# Substitutions in a nanobody against aphid thymidylate kinase

The nanobody covered one face of the C-terminal helix of thymidylate kinase from Aphidomorpha, along with a neighboring hydrophobic patch. All structures and binding outcomes here came from computation, and none was measured.

Target sequence: MTKSIMRGALIVLEGCDRSGKTTQSTKLVEALNKLNIPAKKISFPDRSTPIGSIINDYLSRKIELPDRSVHLLFSANRWELESEIRKQIEAGVTLIVDRYSYSGVVFTSAKQCIDFKWCCGPENGLPKPDLVMFLKLSSEEMAKRSGFGDERYENVEFQNKVDKNYDRFTNENFIQINAAQDISTLTNNLLNKVLTTIDFVKNKELDELVFN

Starting nanobody: EVQLLESGGGLVQPGGSLRLSCAASGFLSDNDILSWVRQAPGKGPEWVSGIEVSSGYPYYARSVKGRFTISRDNSKNTLYLQMNSLRAEDTAVYYCARLTPVVRGGRVNLEADYRGQGTLVTVSS

Numbering is sequential along each chain and follows no antibody scheme. In the starting model, the binder's framework Trp47 and CDR2 Tyr59 rested against target Phe200, and CDR3 supplied the other contacts. Its Pro101 met target Leu195, Val103 met Leu35 and Ile37, and Val108 lay among Ile37, Leu195 and Ile198. Binder Asn109 and the Val108 backbone hydrogen-bonded to target Lys202. Binder Leu110 lay against target Asp199 and Phe200, with a backbone hydrogen bond to Asp199.

## 1. Val103→Leu

Compared with the starting design, the binder carrying Val103→Leu showed a large loss of predicted affinity. Valine had fitted against target Leu35 and Ile37, whereas the mutant could not be placed reliably. Leucine is also hydrophobic, so its extra length or different branching may have been the problem.

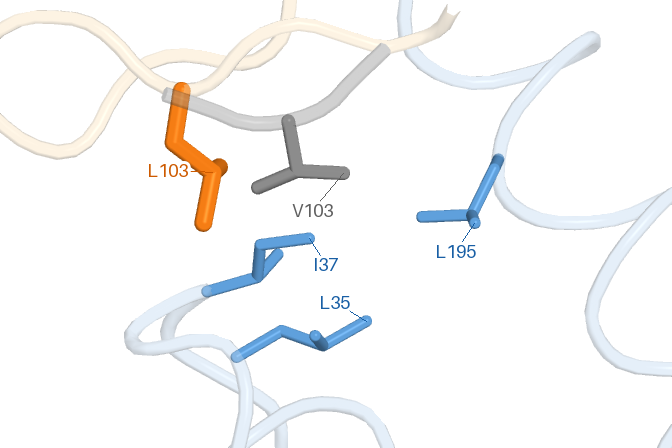
Val103→Leu near target Leu35, Ile37 and Leu195, with the old side chain gray, the new one orange and target residues blue. The close-ups each come from a single predicted structure, whose polar contacts are dashed; the discussion ignores those that don't recur across predictions.

## 2. Asn109→Glu

The Asn109→Glu mutant's engagement with the target was predicted to fade. Asparagine had hydrogen-bonded to target Lys202. Glutamate could in principle pair with that lysine, but no dependable complex emerged to support the idea.

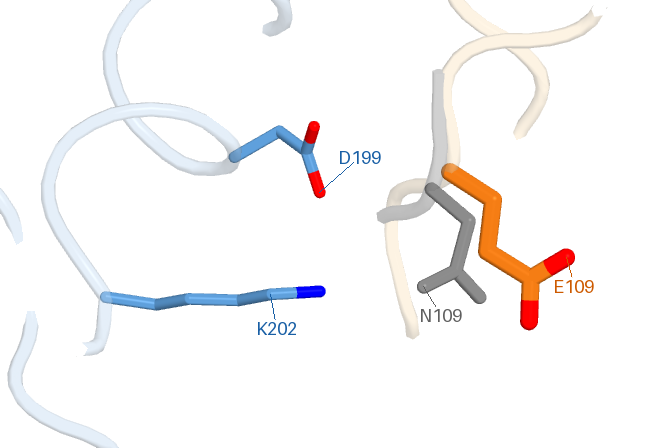
Asn109→Glu beside target Asp199 and Lys202.

## 3. Asn109→Pro and Leu110→Pro

After Asn109→Pro and Leu110→Pro, the binder was expected to hold on far more loosely than the running best, and its placement became uncertain. The original pair had hydrogen-bonded to target Lys202 and Asp199. Proline lacks a backbone NH and restricts loop shape, so either substitution could have disrupted this stretch.

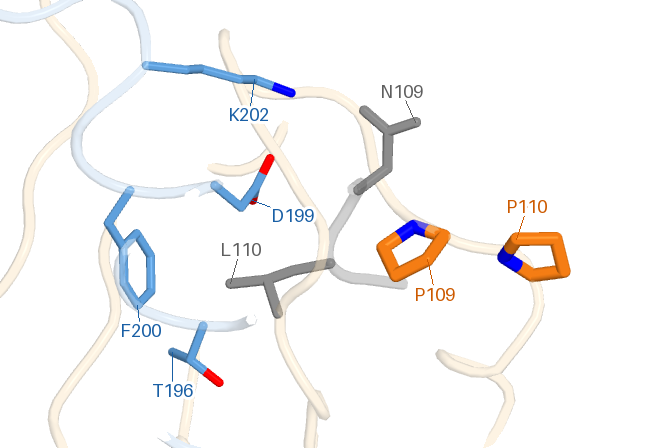
Asn109→Pro and Leu110→Pro overlaid on the earlier pose, with target Thr196, Asp199, Phe200 and Lys202.

## 4. Gly106→Phe and Leu110→Gly

Relative to the running best, Gly106→Phe with Leu110→Gly brought a large drop in computed affinity. Binder Gly106 had only grazed target Leu35, Asn36 and Ile37, while Leu110 had covered Asp199 and Phe200. With no trustworthy model of the mutant, both added bulk in CDR3 and the missing leucine remained plausible causes.

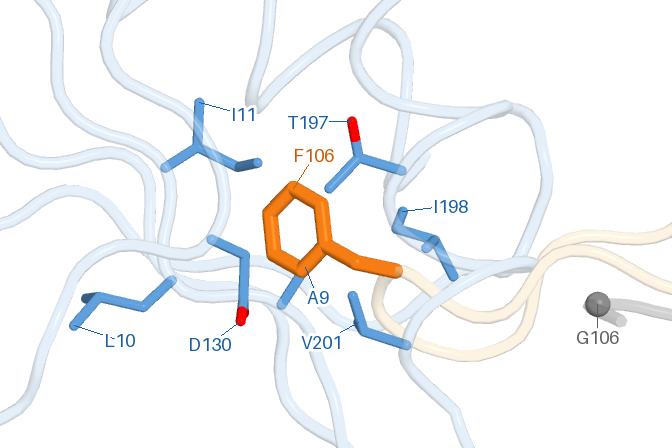
Gly106→Phe overlaid on the earlier pose, with target residues including Ile11, Asp130, Ile198 and Val201.

## 5. Tyr57→Phe and Asn109→Glu

Modelled engagement weakened for the mutant combining Tyr57→Phe and Asn109→Glu, and no clear binding mode emerged. Tyr57 in CDR2 had only brushed target Glu172 and Asn173. Replacing Asn109, the partner of target Lys202, with glutamate had already hurt by itself and may have accounted for this loss too.

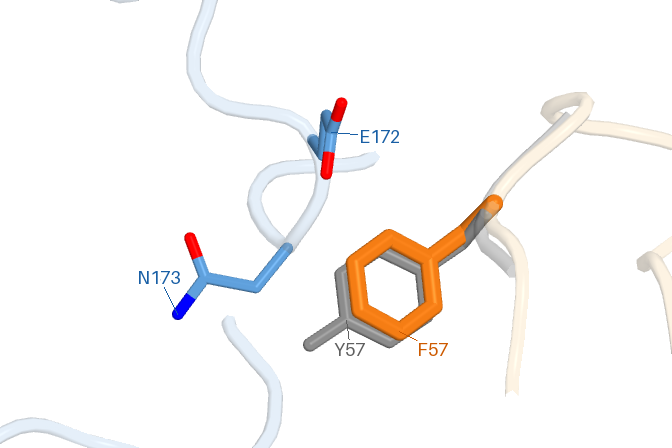
Tyr57→Phe overlaid on the earlier pose, near target Glu172 and Asn173.

## 6. Pro101→Thr

After Pro101→Thr, the predicted hold was looser than that of the running best. Proline had leaned on target Leu195, and the mutant's position was unresolved. Threonine's hydroxyl may have suited that nonpolar neighbor poorly.

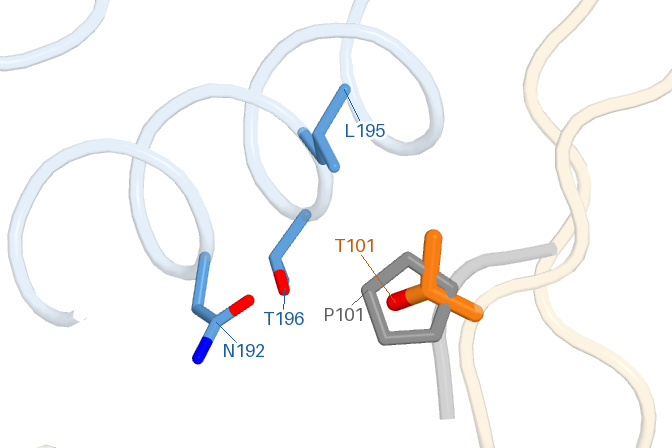
Pro101→Thr facing target Asn192, Leu195 and Thr196.

## 7. Tyr57→Phe and Asn109→Ser

The binder carrying Tyr57→Phe and Asn109→Ser showed essentially no change in predicted affinity. Phe57 settled against target Ile175, where tyrosine had merely skirted the adjacent loop. Ser109 gave up the hydrogen bond to target Lys202 and only grazed Asp199. Either that bond mattered little or the new packing offset its loss. The starting design remained the running best.

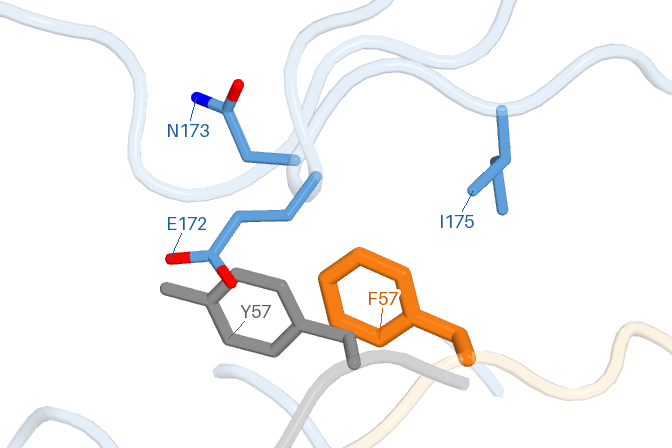
Tyr57→Phe with target Glu172, Asn173 and Ile175.

## 8. Leu110→Glu

The Leu110→Glu mutant's computed engagement fell sharply, leaving no credible bound arrangement. Leucine had rested on target Asp199 and Phe200. A carboxylate there would probably repel the aspartate and make a poor partner for the aromatic ring.

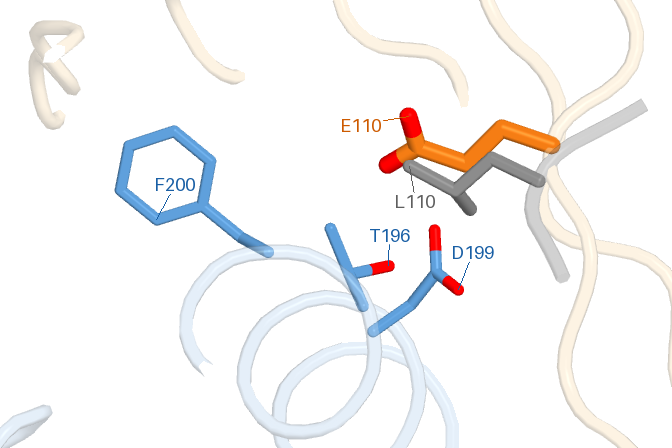
Leu110→Glu beside target Thr196, Asp199 and Phe200.

## 9. Asn31→Asp

After Asn31→Asp in CDR1, the binder was predicted to grip more loosely than the running best. Asparagine had made only marginal contact with target Asn192, and the mutant could not be positioned with confidence. The contacts did not explain this loss.

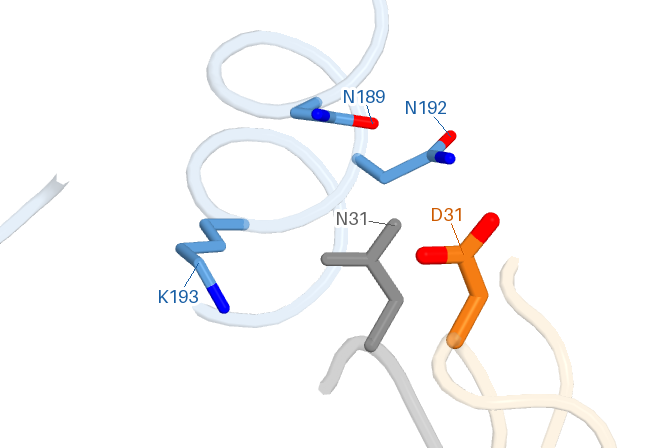
Asn31→Asp near target Asn189, Asn192 and Lys193.

## 10. Glu52→Phe and Asn109→Ser

Against the running best, the binder carrying Glu52→Phe and Asn109→Ser gained predicted affinity. Glu52 in CDR2 had lacked a steady partner, whereas Phe52 pressed against target Ile175 and Thr196. The binder shifted, Ser109 only skimmed target Asp199, and the hydrogen bonds from binder positions 108 and 109 to target Lys202 disappeared.

Burying the new ring plausibly outweighed those losses, although neither substitution was made alone here. Both were carried forward in the new running best.

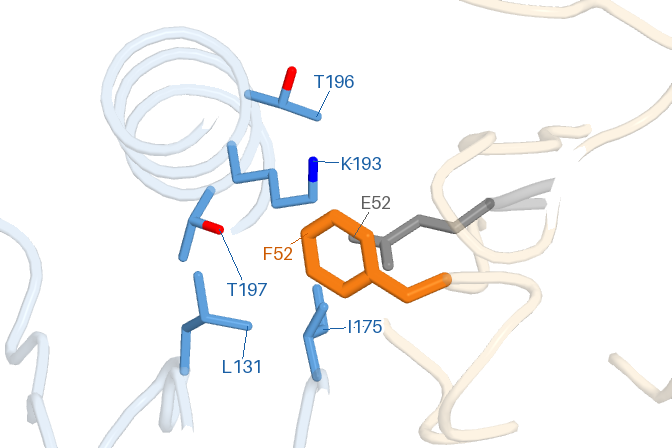
Glu52→Phe among target Leu131, Ile175, Lys193, Thr196 and Thr197.

## 11. Arg107→His

The Arg107→His mutant's engagement was expected to remain steady. Both side chains at this CDR3 position scarcely reached target Met6, consistent with a peripheral role. Binder Ser55 picked up a contact with target Ile175, but the substitution was not kept.

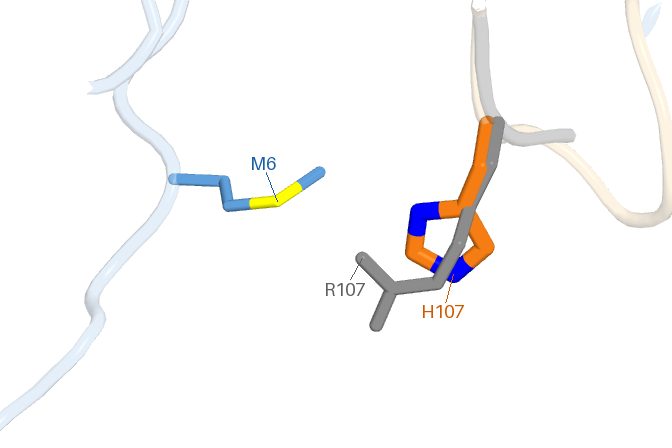
Arg107→His near target Met6.

## 12. Ser55→Asp

After Ser55→Asp in CDR2, the modelled binder held on more tightly than the running best. Serine had hardly engaged target Asn173 and Phe174, while aspartate formed a salt bridge with target Lys193, a likely source of the gain.

The binder also moved again. Its Asn31 gained a backbone hydrogen bond to target Asn192, Tyr57 replaced Phe52 against target Ile175, and Ile33 left target Phe200. This mutant became the running best.

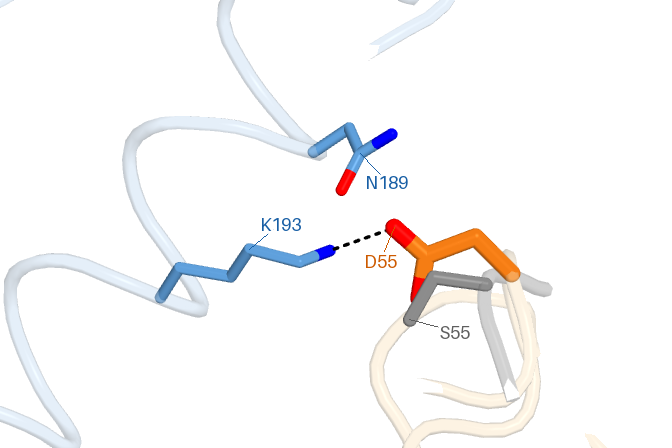
Ser55→Asp with target Asn189 and Lys193, the old binder overlaid on the new pose.

## 13. Ala112→Leu

Ala112→Leu left computed affinity about level with the running best. Neither residue at this CDR3 position touched the target consistently, so the extra hydrophobic surface apparently had nothing to cover. Binder Pro101 lost contact with target Asn192, and Ala112 was retained.

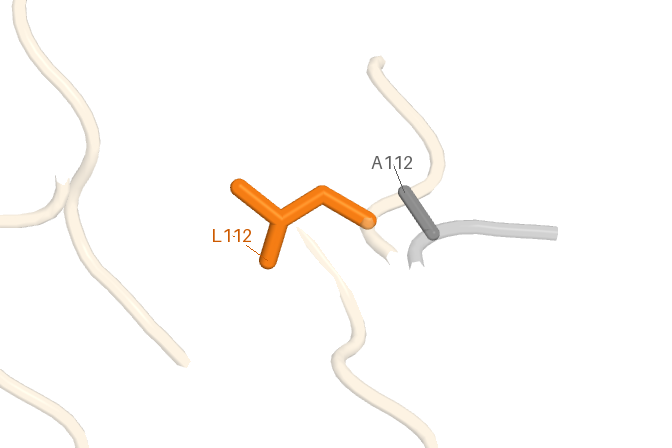
Ala112→Leu, with no target residue close enough to draw.

## 14. Tyr57→Met and Pro101→Ile

With Tyr57→Met and Pro101→Ile, predicted engagement intensified greatly. Tyr57 had contacted target Ile175 and hydrogen-bonded to the Glu172 backbone, while Met57 lay against Lys193. Ile101 kept proline's target partners, Asn192 and Leu195. Elsewhere, binder Asp55 gained packing against target Asn189, Asn31 lost its bond to Asn192, and Leu110 left Thr196.

Flexible methionine may have suited the lysine's hydrocarbon stem, and isoleucine may have filled the helix surface better. Their contributions could not be separated, and both entered the running best.

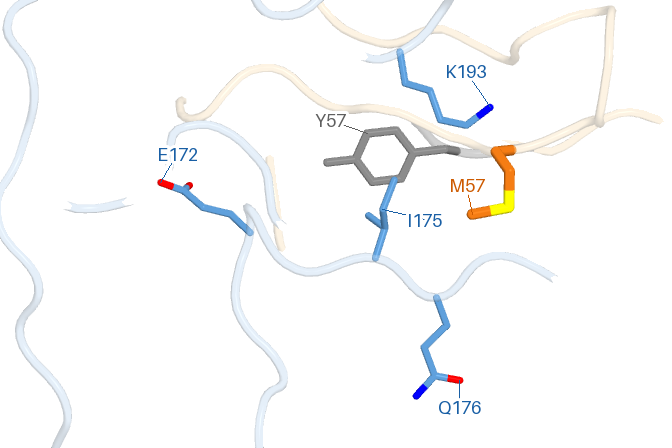
Tyr57→Met with target Glu172, Ile175, Gln176 and Lys193.

## 15. Phe52→Glu

After the reversion Phe52→Glu, the expected hold was far looser than that of the running best. The ring had spanned target Asn192, Lys193 and Thr196, whereas glutamate offered only a salt bridge to Lys193. Binder Ser54 and Asp55 lost contact with target Asn189, and Val103 left Leu35, although Leu110 regained its backbone bond to Asp199. The new polar contacts apparently could not repay the lost packing.

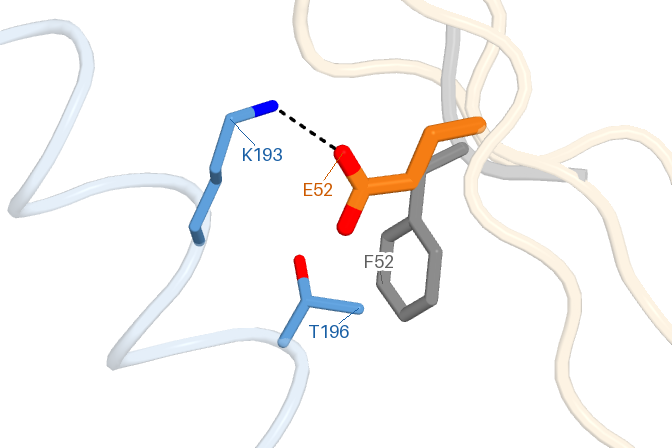
Phe52→Glu with target Lys193 and Thr196, the old binder overlaid on the new pose.

## 16. Phe52→Met

Compared with the running best, the Phe52→Met binder showed a large loss of predicted affinity. Methionine still reached target Asn192 and Lys193 but missed Thr196, and the same contacts with Asn189 and Leu35 vanished. Binder Lys65 gained a salt bridge to target Glu172, and Val108 recovered its backbone bond to Lys202. Hydrophobicity alone seemed insufficient, suggesting that the ring's broad, rigid shape mattered.

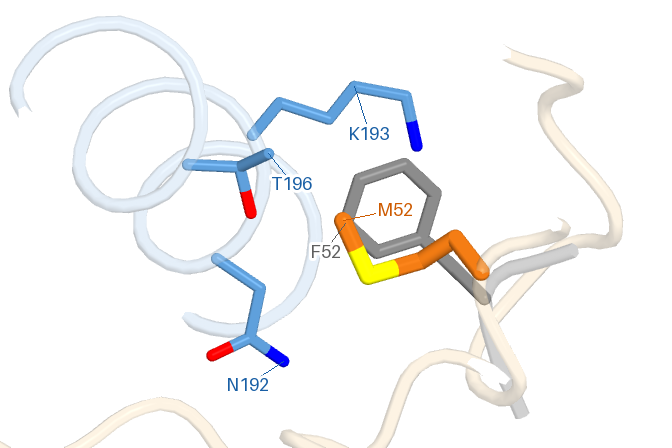
Phe52→Met against target Asn192, Lys193 and Thr196.

## 17. Phe52→Glu and Ile101→Phe

Engagement was predicted to decline for the mutant with Phe52→Glu and Ile101→Phe. Glu52 again traded ring packing for a salt bridge to target Lys193, while Phe101 added Thr196 to isoleucine's contacts. Binder Val103 left target Leu35 and Leu195, but Asn31 bonded to Asn188 and Lys65 paired with Glu172. The loss was smaller than with Phe52→Glu alone, so Phe101 may have partly compensated. Neither substitution was kept.

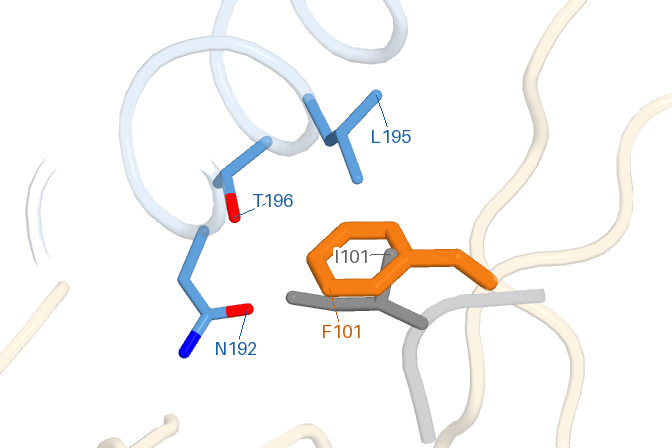
Ile101→Phe facing target Asn192, Leu195 and Thr196.

## 18. Tyr59→Thr and Val108→Met

After Tyr59→Thr and Val108→Met, the binder's computed grip was much weaker than that of the running best. Tyr59 had covered target Thr196 and Phe200, and threonine found no lasting partner. Met108 kept target Leu195 and Asp199 but exchanged Ile198 for Thr196, which binder Ile101 also reached. Binder Trp47 and Leu110 both lost target Phe200. Uncovering that ring was probably costly, though either substitution could have contributed.

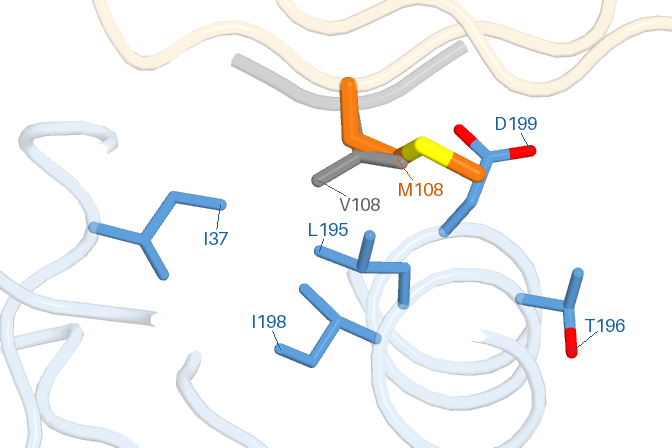
Val108→Met among target Ile37, Leu195, Thr196, Ile198 and Asp199.

## The final design and what this surface favored

The overall best was mutant 14, which carried Glu52→Phe, Ser55→Asp, Tyr57→Met, Pro101→Ile and Asn109→Ser. It was predicted to bind far better than the start, with a confidently modelled interface.

Final nanobody: EVQLLESGGGLVQPGGSLRLSCAASGFLSDNDILSWVRQAPGKGPEWVSGIFVSDGMPYYARSVKGRFTISRDNSKNTLYLQMNSLRAEDTAVYYCARLTIVVRGGRVSLEADYRGQGTLVTVSS

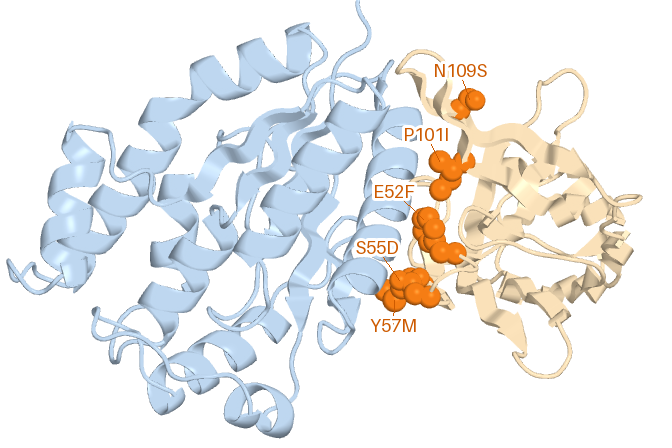
The whole final complex, with the target pale blue, the binder pale orange and side chains that differ from the start as orange spheres.

The predictions favored close nonpolar packing along the target's C-terminal helix. In CDR2, that meant phenylalanine at 52 across target Asn192, Lys193 and Thr196, and aspartate at 55 to pair with Lys193. Binder Met57 and Ile101 were favored as a pair. The best model also kept binder Trp47, Tyr59 and Leu110 around target Phe200, with compact valines at 103 and 108 on the patch around target Leu195.

The predictions argued against glutamate or methionine at binder position 52, leucine at 103, threonine at 101, and acidic residues at 31, 109 or 110. Peripheral substitutions at 107 and 112 made little difference, and the hydrogen bonds to target Lys202 appeared expendable. A salt bridge was favored where it added to the existing packing, but not where it replaced a well-seated ring.